Student: The target is a RidA family protein from Actinomycetes: MAIERIDTDPSRAGELPYAPVVKIDAPATMYFLGGATALPLYHNHPHVPEECVLPDDIVEQTHRVMRNIQQVLDHLGLTWRNVVKTTEYITDIRDADLMHATMDEYYQGWTPAATMVAVNNLSAPGARFELDAVAMGPQT
The starting minibinder is: GRLPLRSRRGRRGRVYTMKSPEFKVYAVVKPWSERVLHVHLTALSRSGREDDRYIYVPADARALLRDPRRLRRLTRRLMDEFLREFLSQ

Modelled complex:
Amino acid sequence: MAIERIDTDPSRAGELPYAPVVKIDAPATMYFLGGATALPLYHNHPHVPEECVLPDDIVEQTHRVMRNIQQVLDHLGLTWRNVVKTTEYITDIRDADLMHATMDEYYQGWTPAATMVAVNNLSAPGARFELDAVAMGPQT
Amino acid sequence: GRLPLRSRRGRRGRVYTMKSPEFKVYAVVKPWSERVLHVHLTALSRSGREDDRYIYVPADARALLRDPRRLRRLTRRLMDEFLREFLSQ
């Protein structure tokens, strides 16, 4: 399995903090991850208020989102380089710079194909960020 | 006292952080264009009050991002000014 970023202009690849294309060239298993917020990966439904306390700080919320997805990747035996496509949902576009900068700590130079959109609300009160991801691993 | 300024490299620029028990200040610094540097300052108090500011600095953005000492000095100055204004509110 080979996962490859493709740029339409390789001389300008450094200008994009996301991949314009990610190619998978071999048999592979596709994983569609459930959306992650800063709430714990597992928490009760109906909601228990103590589990639903979210920090005000977008940097801390982003860390929690990324750590939740890290737990999923670890369980699957995958790394962030296996994440090929993301959709980034935020409730305030002014959060984008800090959110991206925080995500970069986890990506460590990897750049999935990505879309960011601002939405009015997310599923939990006070959630500022949610990440939806697709990963690709060795065929099983 | 003078808060320590931590920094790390991002995809196209740098992130600077000042923290204390009372507040946090972040700066995301990246190129807007070859001739303009994007500086996004964000401050958060312990009480949850938050403010931010975008500053677009006419500068050779690539040259600045290749000169960490100069970039740090510029960014520290902007963060200090913003923090003073934030705390005065």
How does it sit?

Tutor: All structures and outcomes here are computed rather than measured. The binder's strands lie against the target's helices, with Y26, V28 and T42 packing on target L98. Binder K24 and K30 form salt bridges with target D57 and D97, while binder E50 and D52 pair with target R128 and R94. This design is our first reference.

Student: How does V15I rank against it?

Tutor: The variant is predicted to bind more strongly. In the second strand, valine only grazes target A101, while isoleucine packs against it, so the extra carbon probably improves a hydrophobic fit. This becomes the reference.

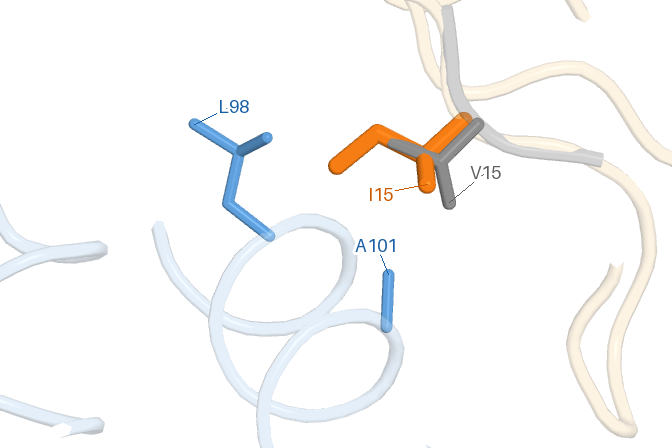
V15I near target L98 and A101, with the old side chain gray, the new one orange and target residues blue. In every panel, a dashed line is a polar contact in that particular model; the text follows the consensus of the predictions, so the two can differ.

Student: Does R12N/D52Q make a better binder?

Tutor: No, a worse one, as modelled. Loop residue R12 has no stable contact in the reference, and asparagine only brushes target G14 and E15. In the fifth strand, neutral Q52 packs on target R94 but loses the salt bridge. That is the likelier cost, though the changes aren't separated.

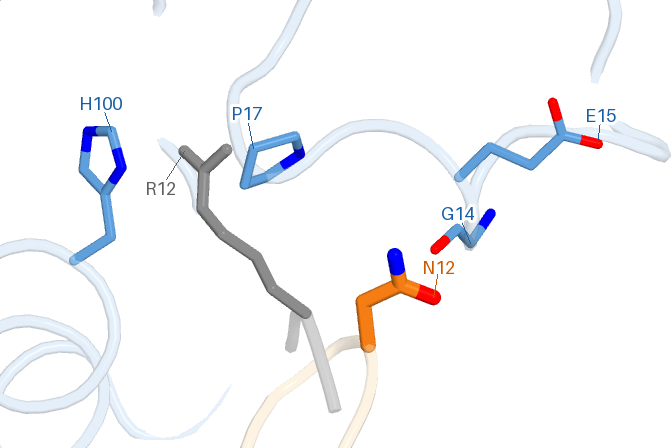
R12N with target G14, E15, P17 and H100.

Student: Is L44N an improvement?

Tutor: No, a large predicted regression. Leucine in the fourth strand packs against target D57, whereas the polar asparagine makes no lasting contact. Even beside an acidic residue, packing seems to matter.

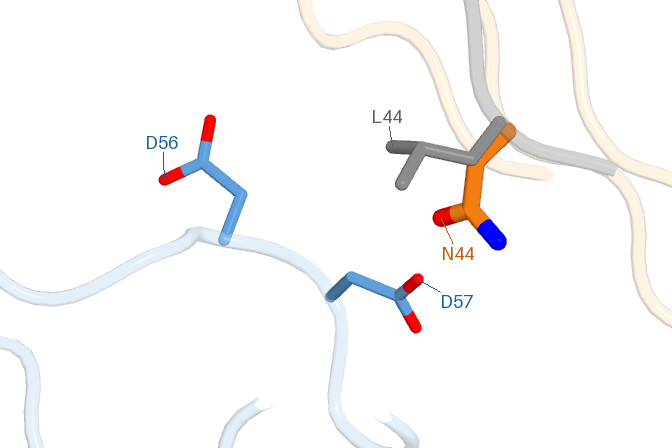
L44N with target D56 and D57.

Student: Would D52S/Y54F bind less well?

Tutor: Yes, far less well, by prediction. Serine cannot keep D52's salt bridge to target R94, and phenylalanine removes the hydroxyl from Y54, which only skims target R94 and D97. No reliable pose emerges, so there are no new contacts to interpret.

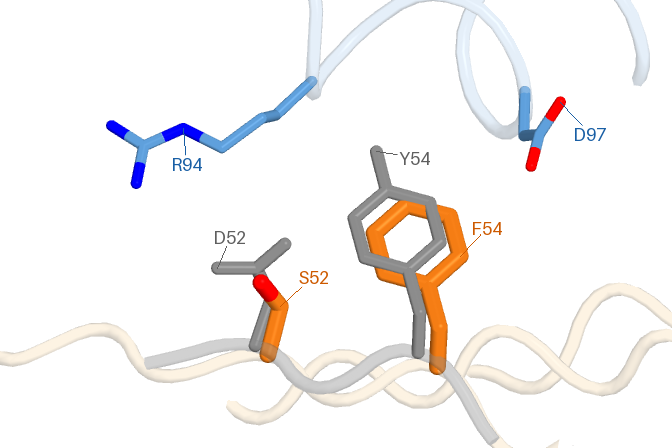
D52S and Y54F with target R94 and D97.

Student: Which binds more strongly, E50L or the reference?

Tutor: The reference is expected to. In the fifth strand, E50 sits near the like-charged target D95 but pairs with target R128. Leucine removes both effects and hardly reaches R128, suggesting that the salt bridge outweighs the repulsion.

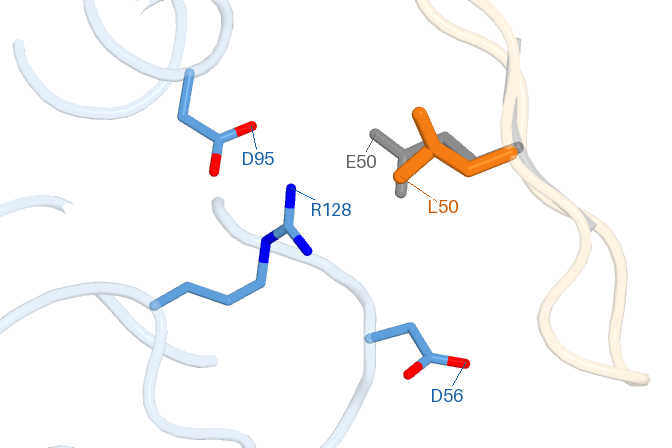
E50L with target D56, D95 and R128.

Student: Does R35G/E50R make the binder better?

Tutor: Yes, the predictions say it does. Loop position 35 has no stable target contact either way. R50 trades the salt bridge with target R128 for one with D95 and packs on R94, despite the positive charges of R94 and R128. That may explain the gain, but R35G could contribute. Both carry forward.

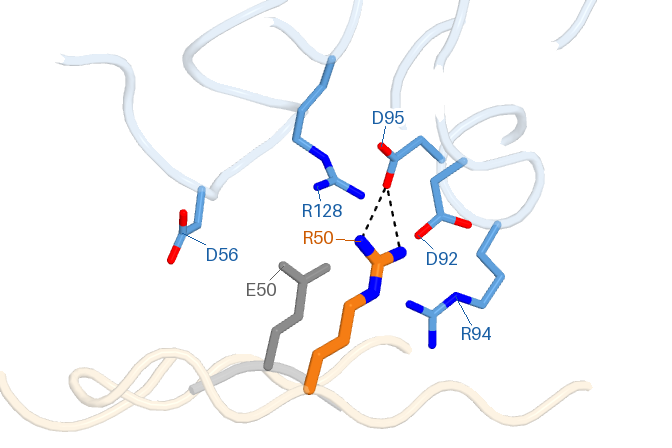
E50R with target D56, D92, R94, D95 and R128.

Student: Does T75I improve binding?

Tutor: No, predicted binding is neither better nor worse. Position 75, in the binder's second helix, makes no lasting target contact with either side chain. The reference stays.

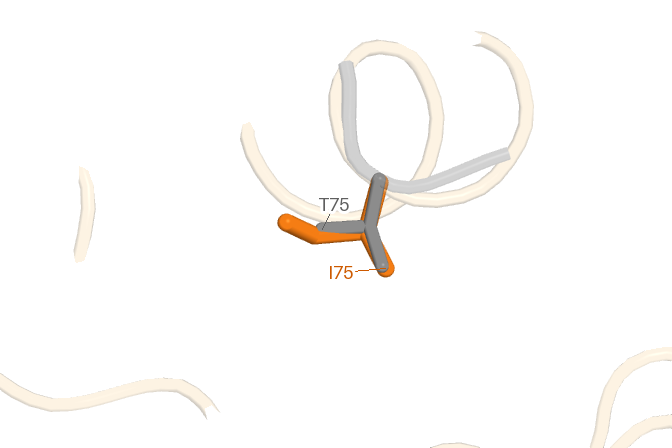
T75I, with no target residue close enough to draw.

Student: Would Y26L/V28N bind less well?

Tutor: Yes, the computed loss is large. In the third strand, Y26 hydrogen-bonds to target D57 and packs on D57, V59 and L98, while V28 packs on target D97 and L98. The variant has no dependable pose. Removing the ring and making its neighbor polar plausibly disrupts the hydrophobic center.

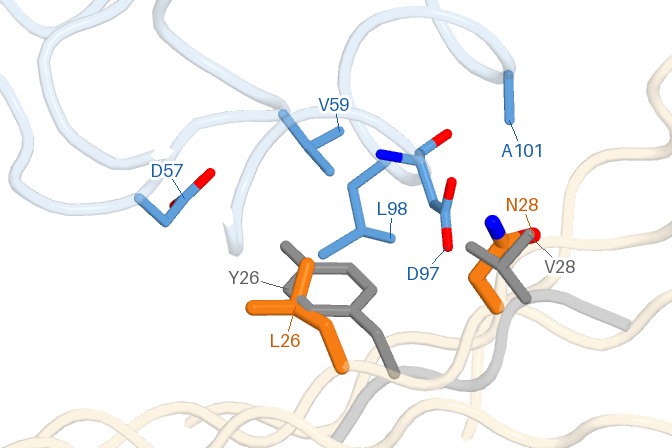
Y26L and V28N with target D57, V59, D97, L98 and A101.

Student: Which ranks higher, G48V or the reference?

Tutor: Neither; their predicted binding looks equivalent. Glycine in the fifth strand just grazes target D56, and valine packs against it. An added contact need not bring a gain, and the reference keeps glycine.

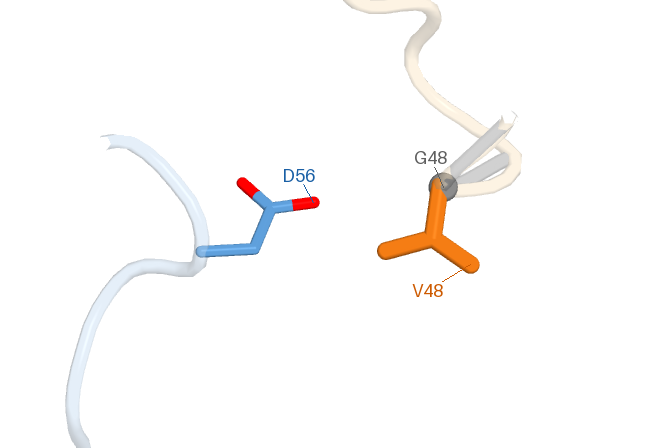
G48V with target D56.

Student: Does T42Y/Y54F give a better binder?

Tutor: No, it is predicted to be worse. In the fourth strand, Y42 keeps threonine's packing on target L98 and adds a hydrogen bond to the target's R94 backbone. F54 touches as lightly as Y54. However, binder R50 stops packing on R94, and binder R8 on target E105. The larger ring may disturb the fit, though Y54F could share the blame.

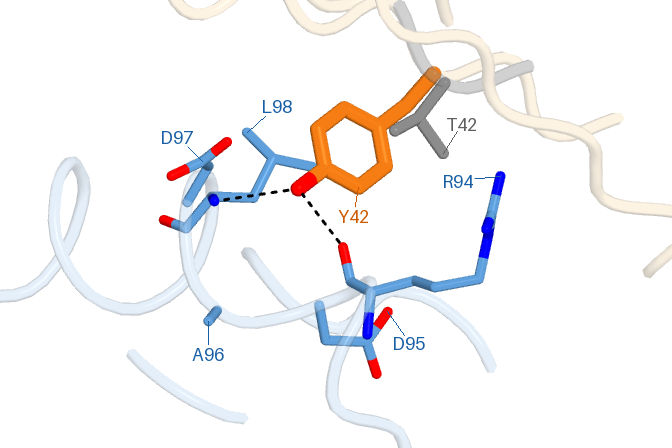
T42Y with target R94, D95, A96, D97 and L98.

Student: Is Y26T an improvement?

Tutor: No, a large regression in modelled binding. Threonine still packs on target L98 but loses V59 and D57, including the hydrogen bond. A short side chain apparently cannot span this patch.

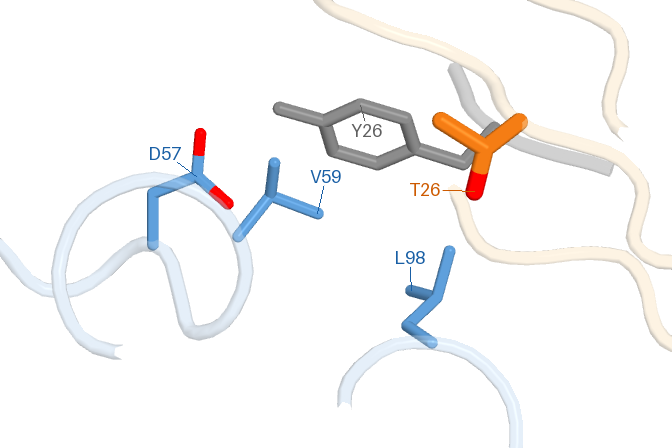
Y26T with target D57, V59 and L98.

Student: Would V28F bind less well?

Tutor: Yes, it is expected to bind much less well. Valine packs on target D97 and L98; phenylalanine keeps D97 but swaps L98 for A101, and binder K30 loses its salt bridge to D97. The ring seems too bulky here.

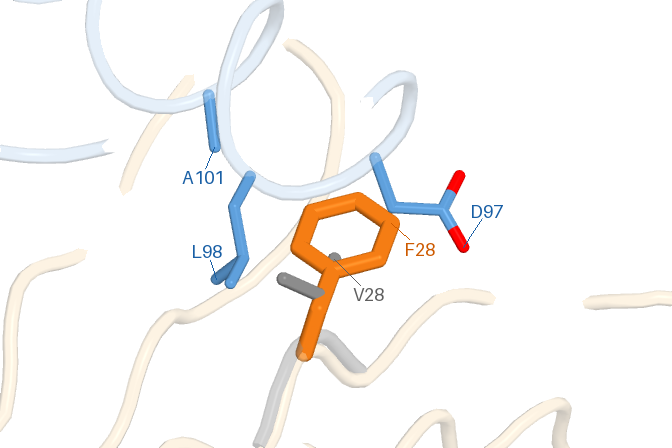
V28F with target D97, L98 and A101.

Student: How does Y26F/Y54W rank?

Tutor: The reference is predicted to bind more strongly. F26 keeps the packing on target D57, V59 and L98 but cannot hydrogen-bond to D57. W54 packs on target R94, which tyrosine only skims. The milder loss than with Y26T suggests the ring matters; the hydroxyl may too, but Y54W clouds that reading.

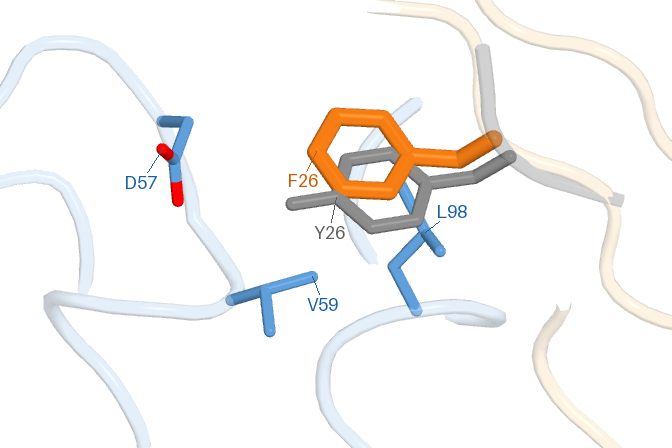
Y26F with target D57, V59 and L98.

Student: Does R11D/R50N make a better binder?

Tutor: No, a worse one in the predictions. Loop residue R11 lies near the like-charged target R5, but packs on target T111 and hydrogen-bonds through its backbone to target D104. Aspartate only brushes that area. N50 gives up the salt bridge with target D95 and the packing on R94. Either change could be responsible.

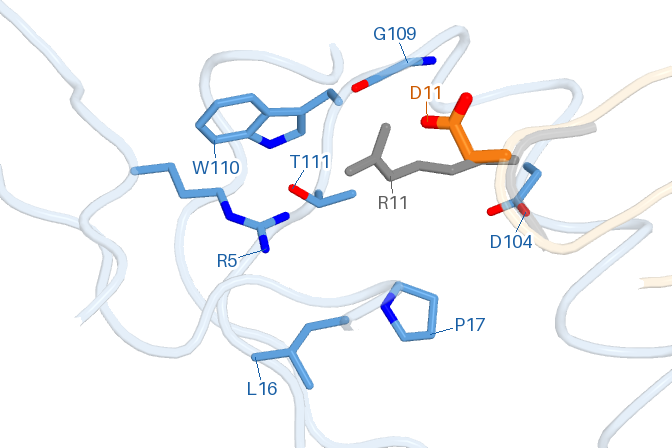
R11D with target R5, L16, P17, D104, G109, W110 and T111.

Student: Does K30R/D52T improve binding?

Tutor: No, the computed regression is large. R30, in the third strand, keeps the charge but scarcely reaches target D97, while T52 packs on target R94 without a charge to pair with it. Both salt bridges go, as does binder H38's hydrogen bond to D97, and these losses probably add up.

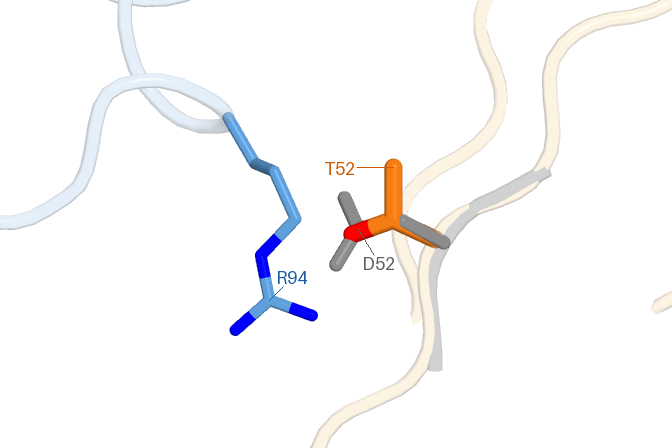
D52T with target R94.

Student: Would G10Y/L44Y bind less well?

Tutor: No, it is predicted to bind better. In the loop, G10 only grazes target D104, whereas Y10 packs on D104 and A101. Y44 keeps leucine's packing on target D57, adds D56 and hydrogen-bonds to the target's I58 backbone. Binder R12 loses a salt bridge to D104, but the added packing plausibly compensates. Neither tyrosine can be credited alone, and both carry forward.

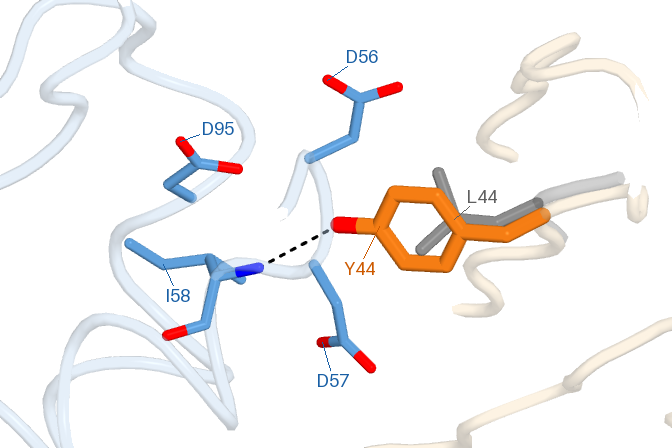
L44Y with target D56, D57, I58 and D95.

Student: Which design is best overall?

Tutor: G10Y/V15I/R35G/L44Y/E50R, with a confidently modelled interface and far stronger predicted binding than the start: GRLPLRSRRYRRGRIYTMKSPEFKVYAVVKPWSEGVLHVHLTAYSRSGRRDDRYIYVPADARALLRDPRRLRRLTRRLMDEFLREFLSQ

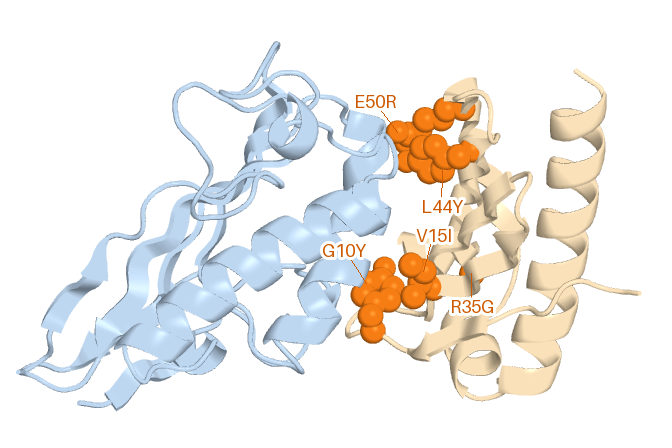
The final complex, with the target pale blue, the binder pale orange and side chains that differ from the start as orange spheres.

Student: What does this target want from a binder?

Tutor: The predictions favor close packing around target L98 and A101: tyrosine at binder position 26, compact valine at 28 and isoleucine at 15. Position 44 suits leucine or tyrosine against target D57, and the best design combines Y44 with Y10 on target A101 and D104.

Around that center, they favor matched charges: binder K30 with target D97, D52 with target R94, and R50 with target D95, though the evidence comes largely from paired changes. Binder R8 and K24 also pair with target E105 and D57, but are never varied.

They disfavor a short side chain at 26, a bulky ring at 28, asparagine at 44 and leucine at 50. Every design that removes the charge at 50 or 52 is predicted to bind less well, while the changes at 48 and 75 offer no computed gain.